# Shaping a nanobody against a heme oxygenase

How can a binder hold a surface where greasy side chains lie among charges of both signs? Covering nonpolar surface is usually favorable, but any charge buried along the way needs a partner to replace the water it loses. This mostly helical site on a heme oxygenase from Hyphomicrobiales poses that problem for a nanobody.

Target sequence: MTTSLRRFQLRERTAAAHAMVDAAIGDFTSLDNYRRYLTSLYRFRAPLEADLSADWSAVLGRWRPAAVADELRLDMIDLGVELPALERRGTPIGACDLLGTLYVLEGSSLGAQLLYKRARELGLSANYGARHLARQCARLKDWRAFLDILEADGQFDIEAATLASLSTFAAAASAFGARA

Starting nanobody: DVQLVESGGGLVQAGGSLRLSCAASGFTFSDDEMYWGRQAPGKGREWVSGITASGRHSAYASSVKGRFTISRDNAKNTLYLQMNNLKPEDTALYYCVKEEYILSSFGFIPRPKDYWGQGTQVTVSS

Here is the predicted structure of the unmutated complex.
């Protein structure tokens, strides 16, 4: 009998998983920490972005999610980071998983302003080492457009979306926390 | 500085109506989701209603659905709550609420922090 906005429901249902990812990311106090962050983020995002390249216009209309894997590769080249082996995803993103997956991916762009400020303190920029963050910083209007899509979807299933969000947070935690 | 100033509360008989207003400033009002919350005497704060930045979608707590209507006027930076068929259980301090994404710690997705106004009192007599 929940009647709150779907974004608020997802926030409440995934708060613990979100906190675990926050704890795993660490900070940007050194270029070595930043290089490890790039490797982990690439492991997390590249497979998901490949799945998201399918045609989702029936749900998303003309709006498109962030695709920063190319910027990440260029940033990794700048900083001498070798591209890691990527784990193949076992199951493609399905229609009922889409919005829950995007909640996590698009929500991560909200943190990019702080991360980009930290990267600039290391001497990085939108043209060297921090392209992906600069691109994510420009997406605040896209987060808001996503929220309208989320609330408008006629086939939305909060349980399926929650599971997809939890799976996406778990993938992030694995990518950032595998170094334990 | 974010400011949320509620008005329109008062004393009303059961079955009556009130319209609450929230004047918002210090941020780009049209960019943010907005909410109404309330706190009844001796109770914790509870969510009442929310509306998307565009105003195209709204949601309600089950206890008020069908009786309350949230709306916004983005040209006037104002949030509204039309409350009809009021019940004694609706007696509470009503707050305009905005989420603020404050990056107080290094994180993957920033943790939102809610801004609550000072509130406007609604008292429903039997």
């Amino acid at each position: 009998m929940t009647t709150s906005l779907r974004r608020f429901q997802l926030r409440e249902r995934t708060a613990a998983a979100h906190a675990m990812v926050d704890a795993a990311i660490g900070d940007f106090t050194s270029l070595d920490n930043y290089r490890r962050y790039l490797t982990s983020l690439y492991r997390f995002r590249a497979p998901l972005e490949a799945d998201l390249s399918a045609d989702w216009s029936a749900v998303l209309g003309r709006w498109r999610p962030a695709a920063v894997a190319d910027e990440l590769r260029l940033d990794m080249i700048d900083l001498g980071v070798e591209l890691p082996a990527l784990e193949r995803r076992g199951t493609p993103i399905g229609a009922c998983d889409l919005l829950g997956t995007l909640y996590v991916l698009e929500g991560s762009s909200l943190g990019a302003q702080l991360l980009y400020k930290r990267a600039r303190e290391l001497g990085l920029s939108a043209n060297y080492g921090a392209r992906h963050l600069a691109r994510q910083c420009a997406r605040l209007k896209d987060w808001r457009a996503f929220l309208d899509i989320l609330e408008a979807d006629g086939q939305f299933d909060i349980e399926a979306a929650t599971l997809a969000s939890l799976s996406t947070f778990a993938a992030a935690a694995s990518a950032f926390g595998a170094r334990a | 500085d974010v400011q949320l100033v509620e008005s329109g509360g008062g004393l009303v008989q059961a079955g009556g109506s009130l319209r609450l207003s929230c004047a918002a400033s210090g941020f780009t009002f049209s960019d943010d989701e907005m909410y109404w919350g309330r706190q009844a005497p001796g109770k914790g704060r509870e969510w009442v209603s929310g509306i998307t930045a565009s105003g195209r979608h709204s949601a309600y707590a089950s206890s008020v659905k069908g009786r309350f209507t949230i709306s916004r006027d983005n040209a006037k930076n104002t949030l509204y709550l039309q409350m009809n068929n009021l019940k004694p259980e609706d007696t509470a301090l009503y707050y305009c609420v905005k989420e603020e994404y404050i990056l107080s710690s290094f994180g993957f997705i920033p943790r939102p922090k809610d801004y609550w106004g000072q509130g406007t009192q609604v008292t429903v007599s039997s």

Nothing here is measured: all structures are predictions, and all binding outcomes are inferred from them. Residues are numbered sequentially along each chain, without an antibody numbering scheme. Each step substitutes binder residues in the reference, the best design so far.

## Step 1: P112V

Problem: What does P112V do in CDR3?

Solution: It is predicted to boost binding and becomes the reference. Valine rests against the target's Arg11 as proline did, while binder Tyr60 loses a backbone hydrogen bond to target Thr3. These contacts do not explain the gain.

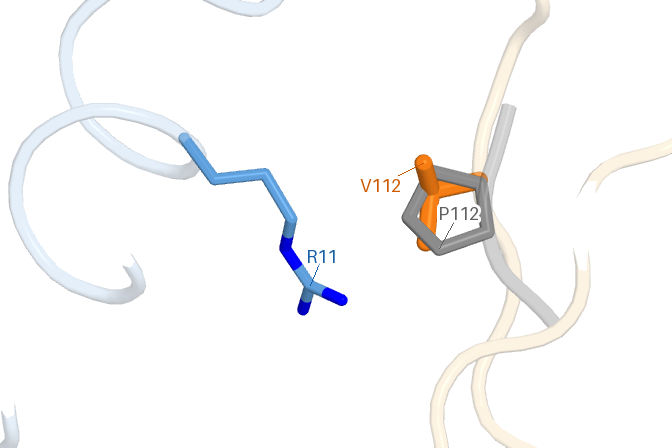
P112V beside target Arg11, with the old side chain gray, the new one orange and target residues blue. The close-ups each come from a single predicted structure, whose polar contacts are dashed; a bond that most other predictions lack is treated as absent in the text.

## Step 2: T52H+G107I

Problem: How does T52H+G107I fare, spanning CDR2 and CDR3?

Solution: It is predicted to bind far worse and is dropped. Thr52 lay against target Leu5, and the binder's Gly107 grazed target Ile25 and Leu115. The variant cannot be placed reliably; either larger side chain might crowd the interface.

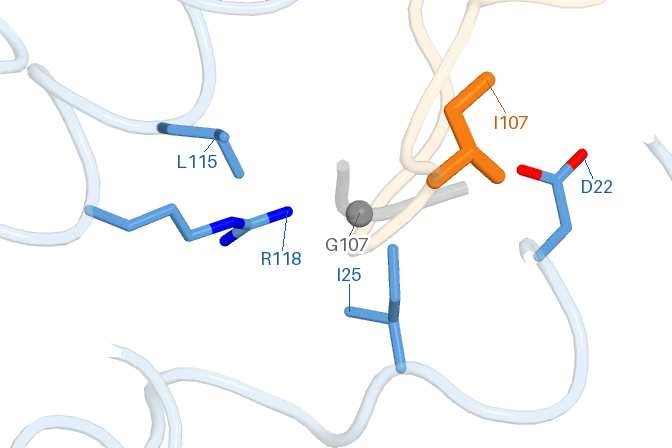
G107I near target Asp22, Ile25, Leu115 and Arg118.

## Step 3: Y35K+F108Y

Problem: What follows from Y35K+F108Y, in CDR1 and CDR3?

Solution: Predicted binding is about the same, so the reference stays. Lys35 loses tyrosine's hydrogen bond to target Arg7 and sits near the like-charged Arg11. Tyr108 leaves the target's Val21, Ile25 and Phe44 but hydrogen-bonds to its Arg45, Ser108 and Gln136. Gains and losses may cancel.

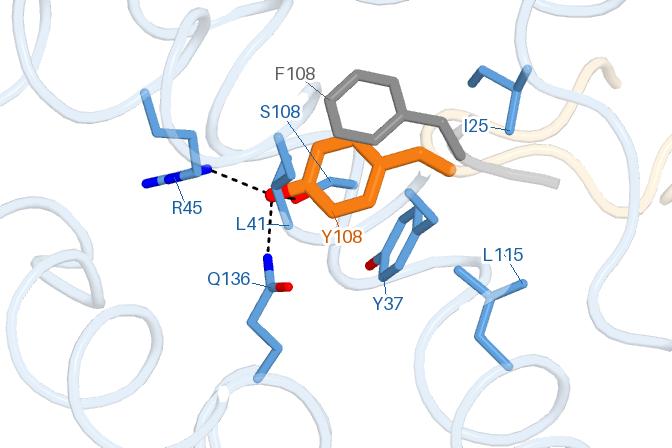
F108Y among target Ile25, Tyr37, Arg45, Ser108 and Gln136.

## Step 4: H57N+F106S

Problem: What happens with H57N+F106S, in CDR2 and CDR3?

Solution: The pair is predicted to bind better and is carried forward. Asn57 hydrogen-bonds to target Asp148, which histidine merely leaned on. Ser106 hydrogen-bonds to target Asp22, which phenylalanine only brushed, and contacts Ile25. Small donors plausibly suit these carboxylates, though neither substitution is tested alone.

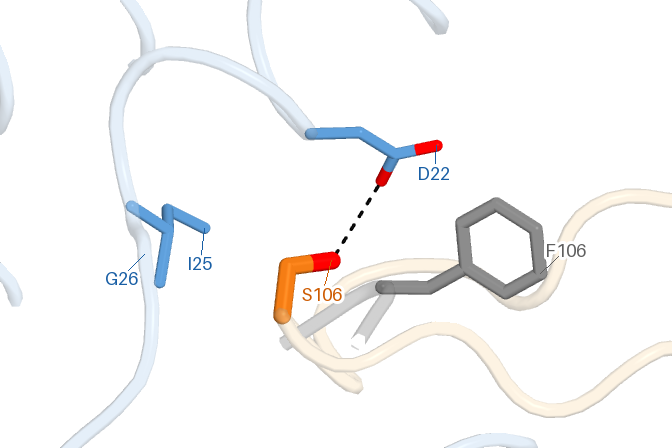
F106S beside target Asp22, Ile25 and Gly26.

## Step 5: E33D+I109A

Problem: How does E33D+I109A, in CDR1 and CDR3, compare?

Solution: It is predicted to diminish binding sharply and is discarded. Asp33 keeps the salt bridge to target Arg7 but no longer reaches Leu147. Ala109 keeps its backbone bond to target His18 but loses the target's Ser108 and Phe169. Both shorter side chains give up nonpolar contact, a likely cost.

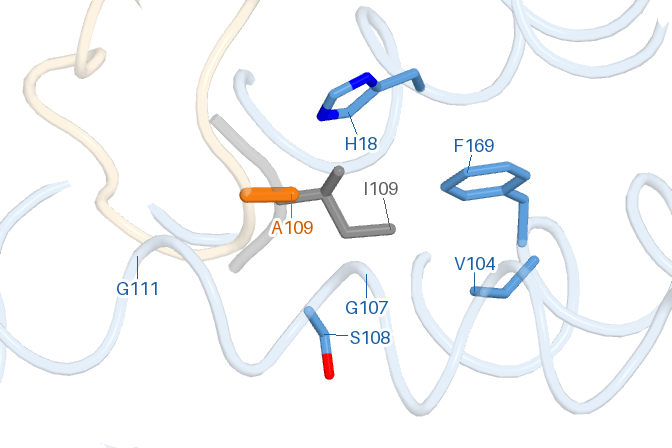
I109A facing target His18, Val104, Ser108 and Phe169.

## Step 6: I51H+S106T

Problem: What does I51H+S106T do in CDR2 and CDR3?

Solution: This design is predicted to bind much worse, and the reference stands. Position 51 only grazes target Leu5 either way. Thr106 loses serine's hydrogen bond to target Asp22 and its close fit against Ile25. The added methyl may misalign the hydroxyl, or His51 may disturb the nanobody itself.

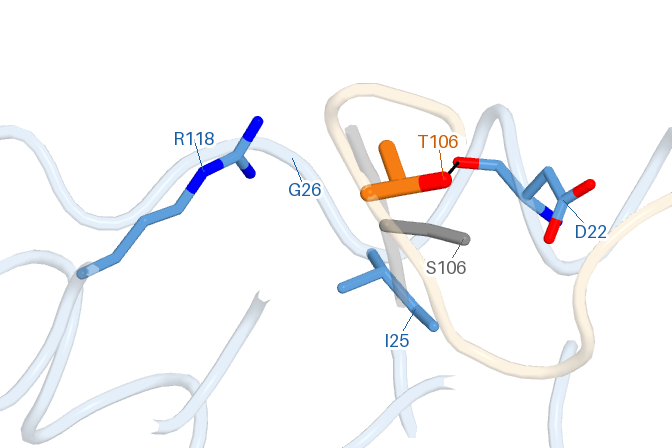
S106T near target Asp22, Ile25 and Arg118.

## Step 7: G107M+I109T

Problem: How does CDR3 respond to G107M+I109T?

Solution: Predicted binding is worse, so neither is kept. Like glycine, Met107 makes only glancing contact. Thr109 retains the backbone bond to target His18 but loses isoleucine's packing with the target's His18, Ser108 and Phe169, again suggesting that nonpolar bulk matters there.

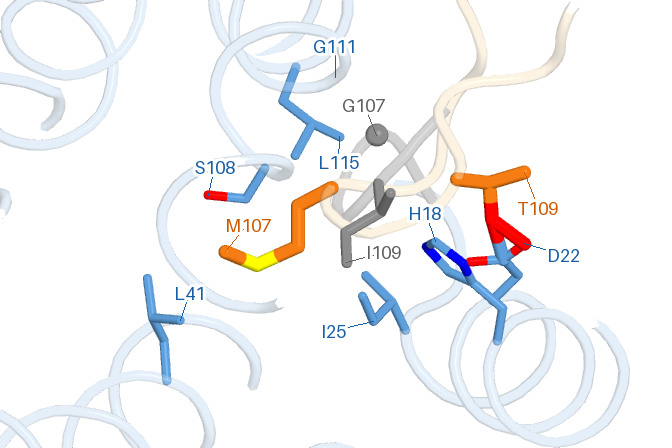
G107M+I109T near target His18, Ile25, Ser108 and Leu115.

## Step 8: Y35K+S105R

Problem: What comes of Y35K+S105R, in CDR1 and CDR3?

Solution: The pair is predicted to diminish binding and is set aside. Lys35 again trades the hydrogen bond to target Arg7 for a place near Arg11. Arg105 keeps the backbone bond to target Arg118 and touches Asp27 without a salt bridge. Either poorly paired positive charge could be responsible.

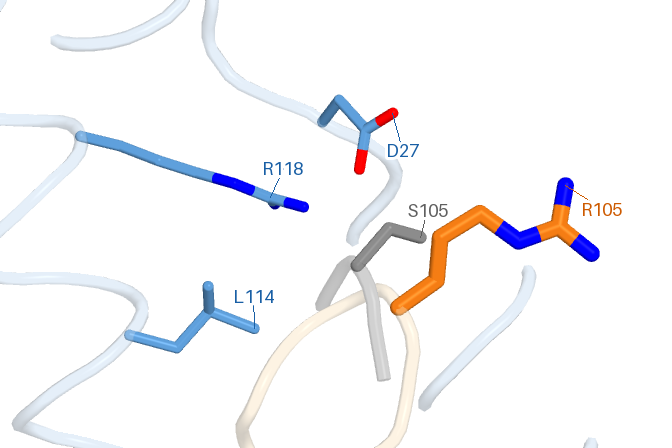
S105R near target Asp27, Leu114 and Arg118.

## Step 9: G50I

Problem: What is the effect of G50I in CDR2?

Solution: Alone, it is predicted to bind far worse and is dropped. Glycine lay at the edge of target Leu5, and isoleucine yields no dependable complex. There is probably too little room for a branched side chain.

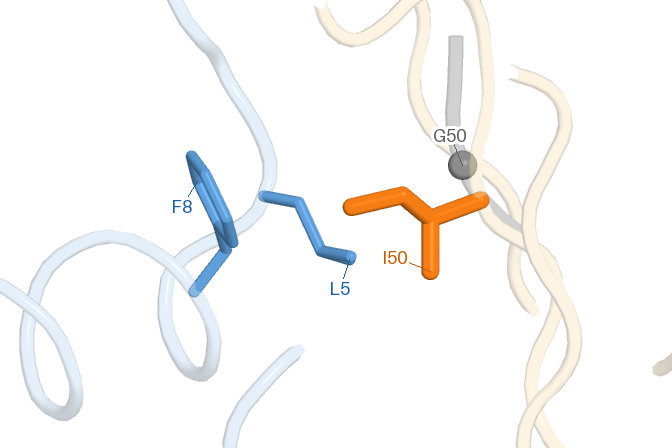
G50I beside target Leu5 and Phe8.

## Step 10: D31G+S106K

Problem: How does D31G+S106K fare in CDR1 and CDR3?

Solution: Predicted binding is much worse, leaving the reference unchanged. Gly31 exchanges a salt bridge with target Arg144 for a backbone hydrogen bond. Lys106 loses serine's bond to target Asp22 and, despite its opposite charge, forms no salt bridge. Either loss may matter.

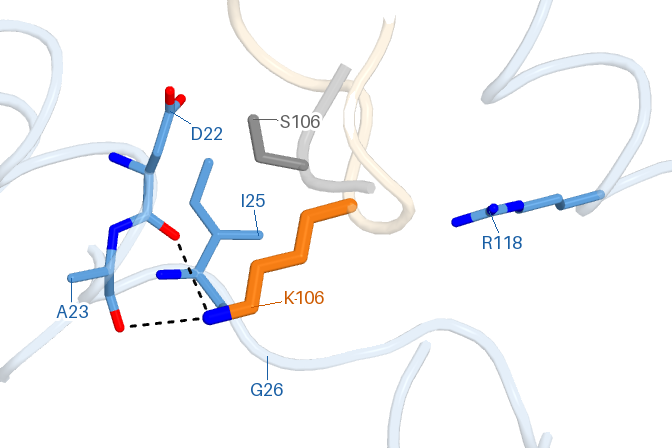
S106K near target Asp22, Ile25 and Arg118.

## Step 11: A59E+D114K

Problem: What does A59E+D114K do in CDR2 and CDR3?

Solution: It is predicted to diminish binding greatly and is not kept. Glu59 still touches the target's Ser4 and Leu5 but brings negative charge near its Glu151. Lys114 forfeits aspartate's salt bridge to target Arg11. Both charges appear mismatched to their surroundings.

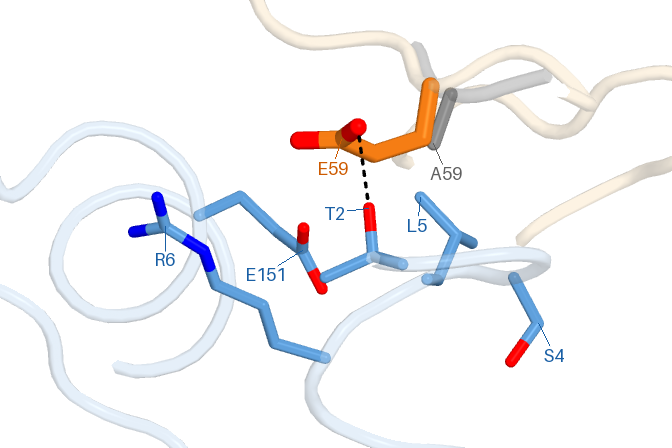
A59E near target Ser4, Leu5 and Glu151.

## Step 12: G107R+R111Y

Problem: What happens to CDR3 with G107R+R111Y?

Solution: The design is predicted to bind worse and is discarded. Arg107 takes over Arg111's salt bridge to target Asp22, while Tyr111 hydrogen-bonds to target Tyr103. However, binder residues 103, 105 and 106 lose contacts with target Leu114, Arg118 and Ile25, respectively. The rearrangement seems to cost more than it adds.

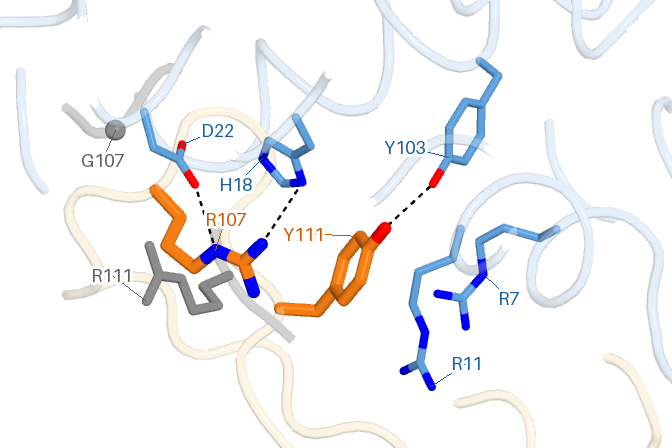
G107R+R111Y near target Arg11, His18, Asp22 and Tyr103, with the old binder laid onto the new pose.

## Step 13: S30E+E99W

Problem: How does S30E+E99W, in CDR1 and CDR3, compare?

Solution: It is predicted to bind far worse, so the reference holds. Ser30 only skimmed target Arg144, whereas Glu99 formed salt bridges with target Arg7 and Arg11. No trustworthy complex emerges; replacing that acid with a bulky ring is the likelier cause.

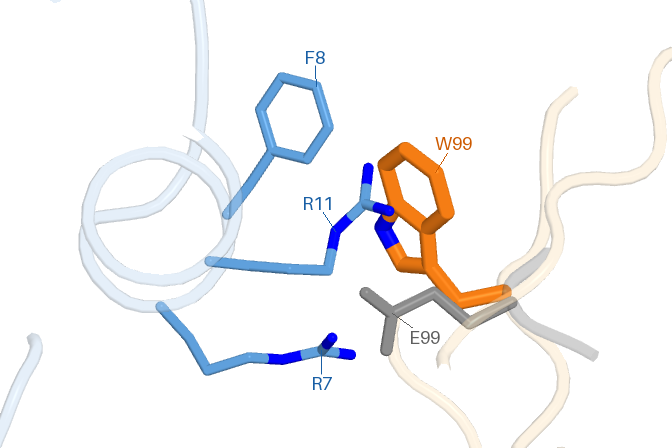
E99W beside target Arg7, Phe8 and Arg11.

## Step 14: G50F+A59L

Problem: What follows from G50F+A59L in CDR2?

Solution: Predicted binding is far worse, and both are dropped. The original small residues lay by target Leu5, and the variant's placement is uncertain. As with G50I, crowding is plausible, though Leu59's share is unknown.

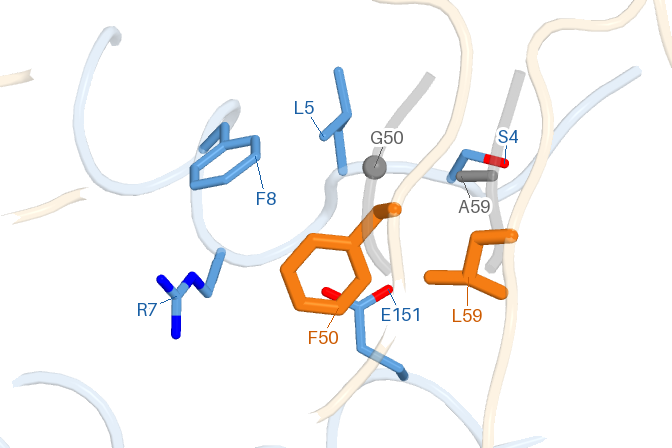
G50F+A59L near target Ser4, Leu5 and Phe8.

## Step 15: I109F+V112S

Problem: What does I109F+V112S do in CDR3?

Solution: It is predicted to boost binding and becomes the reference. Phe109 keeps isoleucine's contacts and adds the target's Tyr103, Val104, Gly107 and Leu110. Ser112 hydrogen-bonds to target Arg11, which valine only touched. A better-filled pocket fits the earlier results with alanine and threonine, but serine may also contribute.

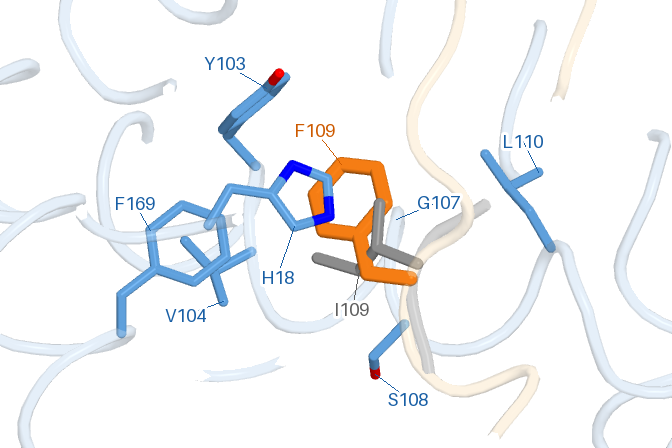
I109F among target His18, Tyr103, Val104, Leu110 and Phe169.

## Step 16: E33I+S104T

Problem: How does E33I+S104T fare in CDR1 and CDR3?

Solution: The pair is predicted to bind better and is carried forward. Ile33 keeps contact with the target's Leu5 and Leu147, adds its Arg7 and Phe8, and removes a negative charge near its Glu151. Thr104 hydrogen-bonds to target Asp22, where serine had no stable contact. Either could account for the gain.

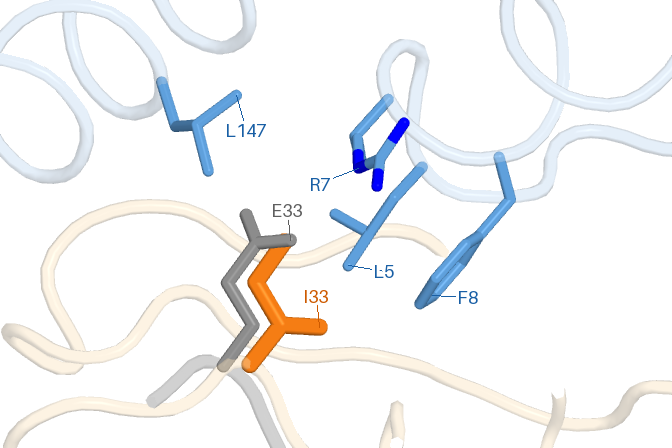
E33I among target Leu5, Arg7, Phe8 and Leu147.

## Step 17: Y35W+S112E

Problem: What comes of Y35W+S112E, in CDR1 and CDR3?

Solution: It is predicted to diminish binding and is set aside. Trp35 meets target Phe8 as tyrosine did. Glu112 swaps the hydrogen bond to target Arg11 for a salt bridge to Arg7, while binder Phe109 loses target Leu110 and Trp143. Looser packing may outweigh the new ion pair.

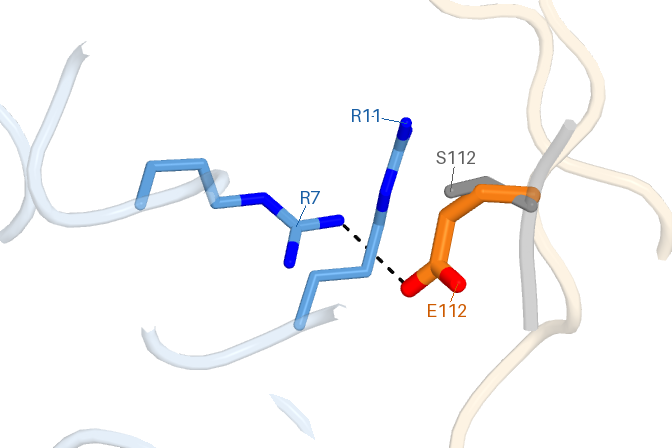
S112E beside target Arg7 and Arg11.

## Step 18: I33E+N57Y

Problem: What is the effect of I33E+N57Y, in CDR1 and CDR2?

Solution: The design is predicted to bind much worse and is dropped. Glu33 forms a salt bridge with target Arg7 but loses Phe8 and again sits near Glu151. Tyr57 touches target Asp148 without asparagine's hydrogen bonds. Both undo features of earlier gains, so the cause may be shared.

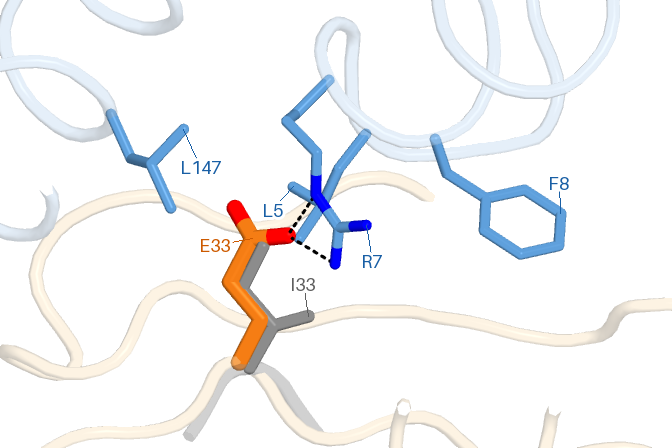
I33E among target Leu5, Arg7, Phe8 and Leu147.

## The resulting design

The best design comes from step 16 and carries E33I+H57N+S104T+F106S+I109F+P112S. It is predicted to bind far better than the start, with a confidently modelled interface.

Final nanobody: DVQLVESGGGLVQAGGSLRLSCAASGFTFSDDIMYWGRQAPGKGREWVSGITASGRNSAYASSVKGRFTISRDNAKNTLYLQMNNLKPEDTALYYCVKEEYILTSSGFFPRSKDYWGQGTQVTVSS

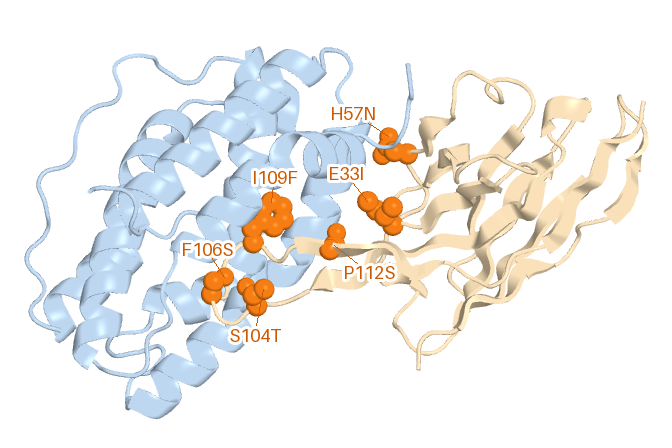
The final complex, with the target pale blue, the binder pale orange and side chains that differ from the start as orange spheres.

## What does this target want?

Most substitutions came in pairs, so individual preferences are inferences. The predictions favor nonpolar side chains at key binder positions: Phe109 in the pocket by target His18, Val104 and Phe169, Phe108 against target Val21, Ile25 and Phe44, and Ile33 against target Leu5, Phe8 and Leu147.

Around these, they favor small hydrogen-bonding residues: binder Thr52, Ser54 and Asn57 at target Asp148, Thr104 and Ser106 at target Asp22, and Ser112 at target Arg11. Binder acids Asp31, Glu99 and Asp114 stay paired with the target's arginines, and binder Arg111 with target Asp22.

They disfavor bulk at binder Gly50 and probably Gly107, smaller residues at 109, threonine or lysine at 106, and acids near target Glu151. A new salt bridge does not guarantee better predicted binding when existing contacts are lost to make it.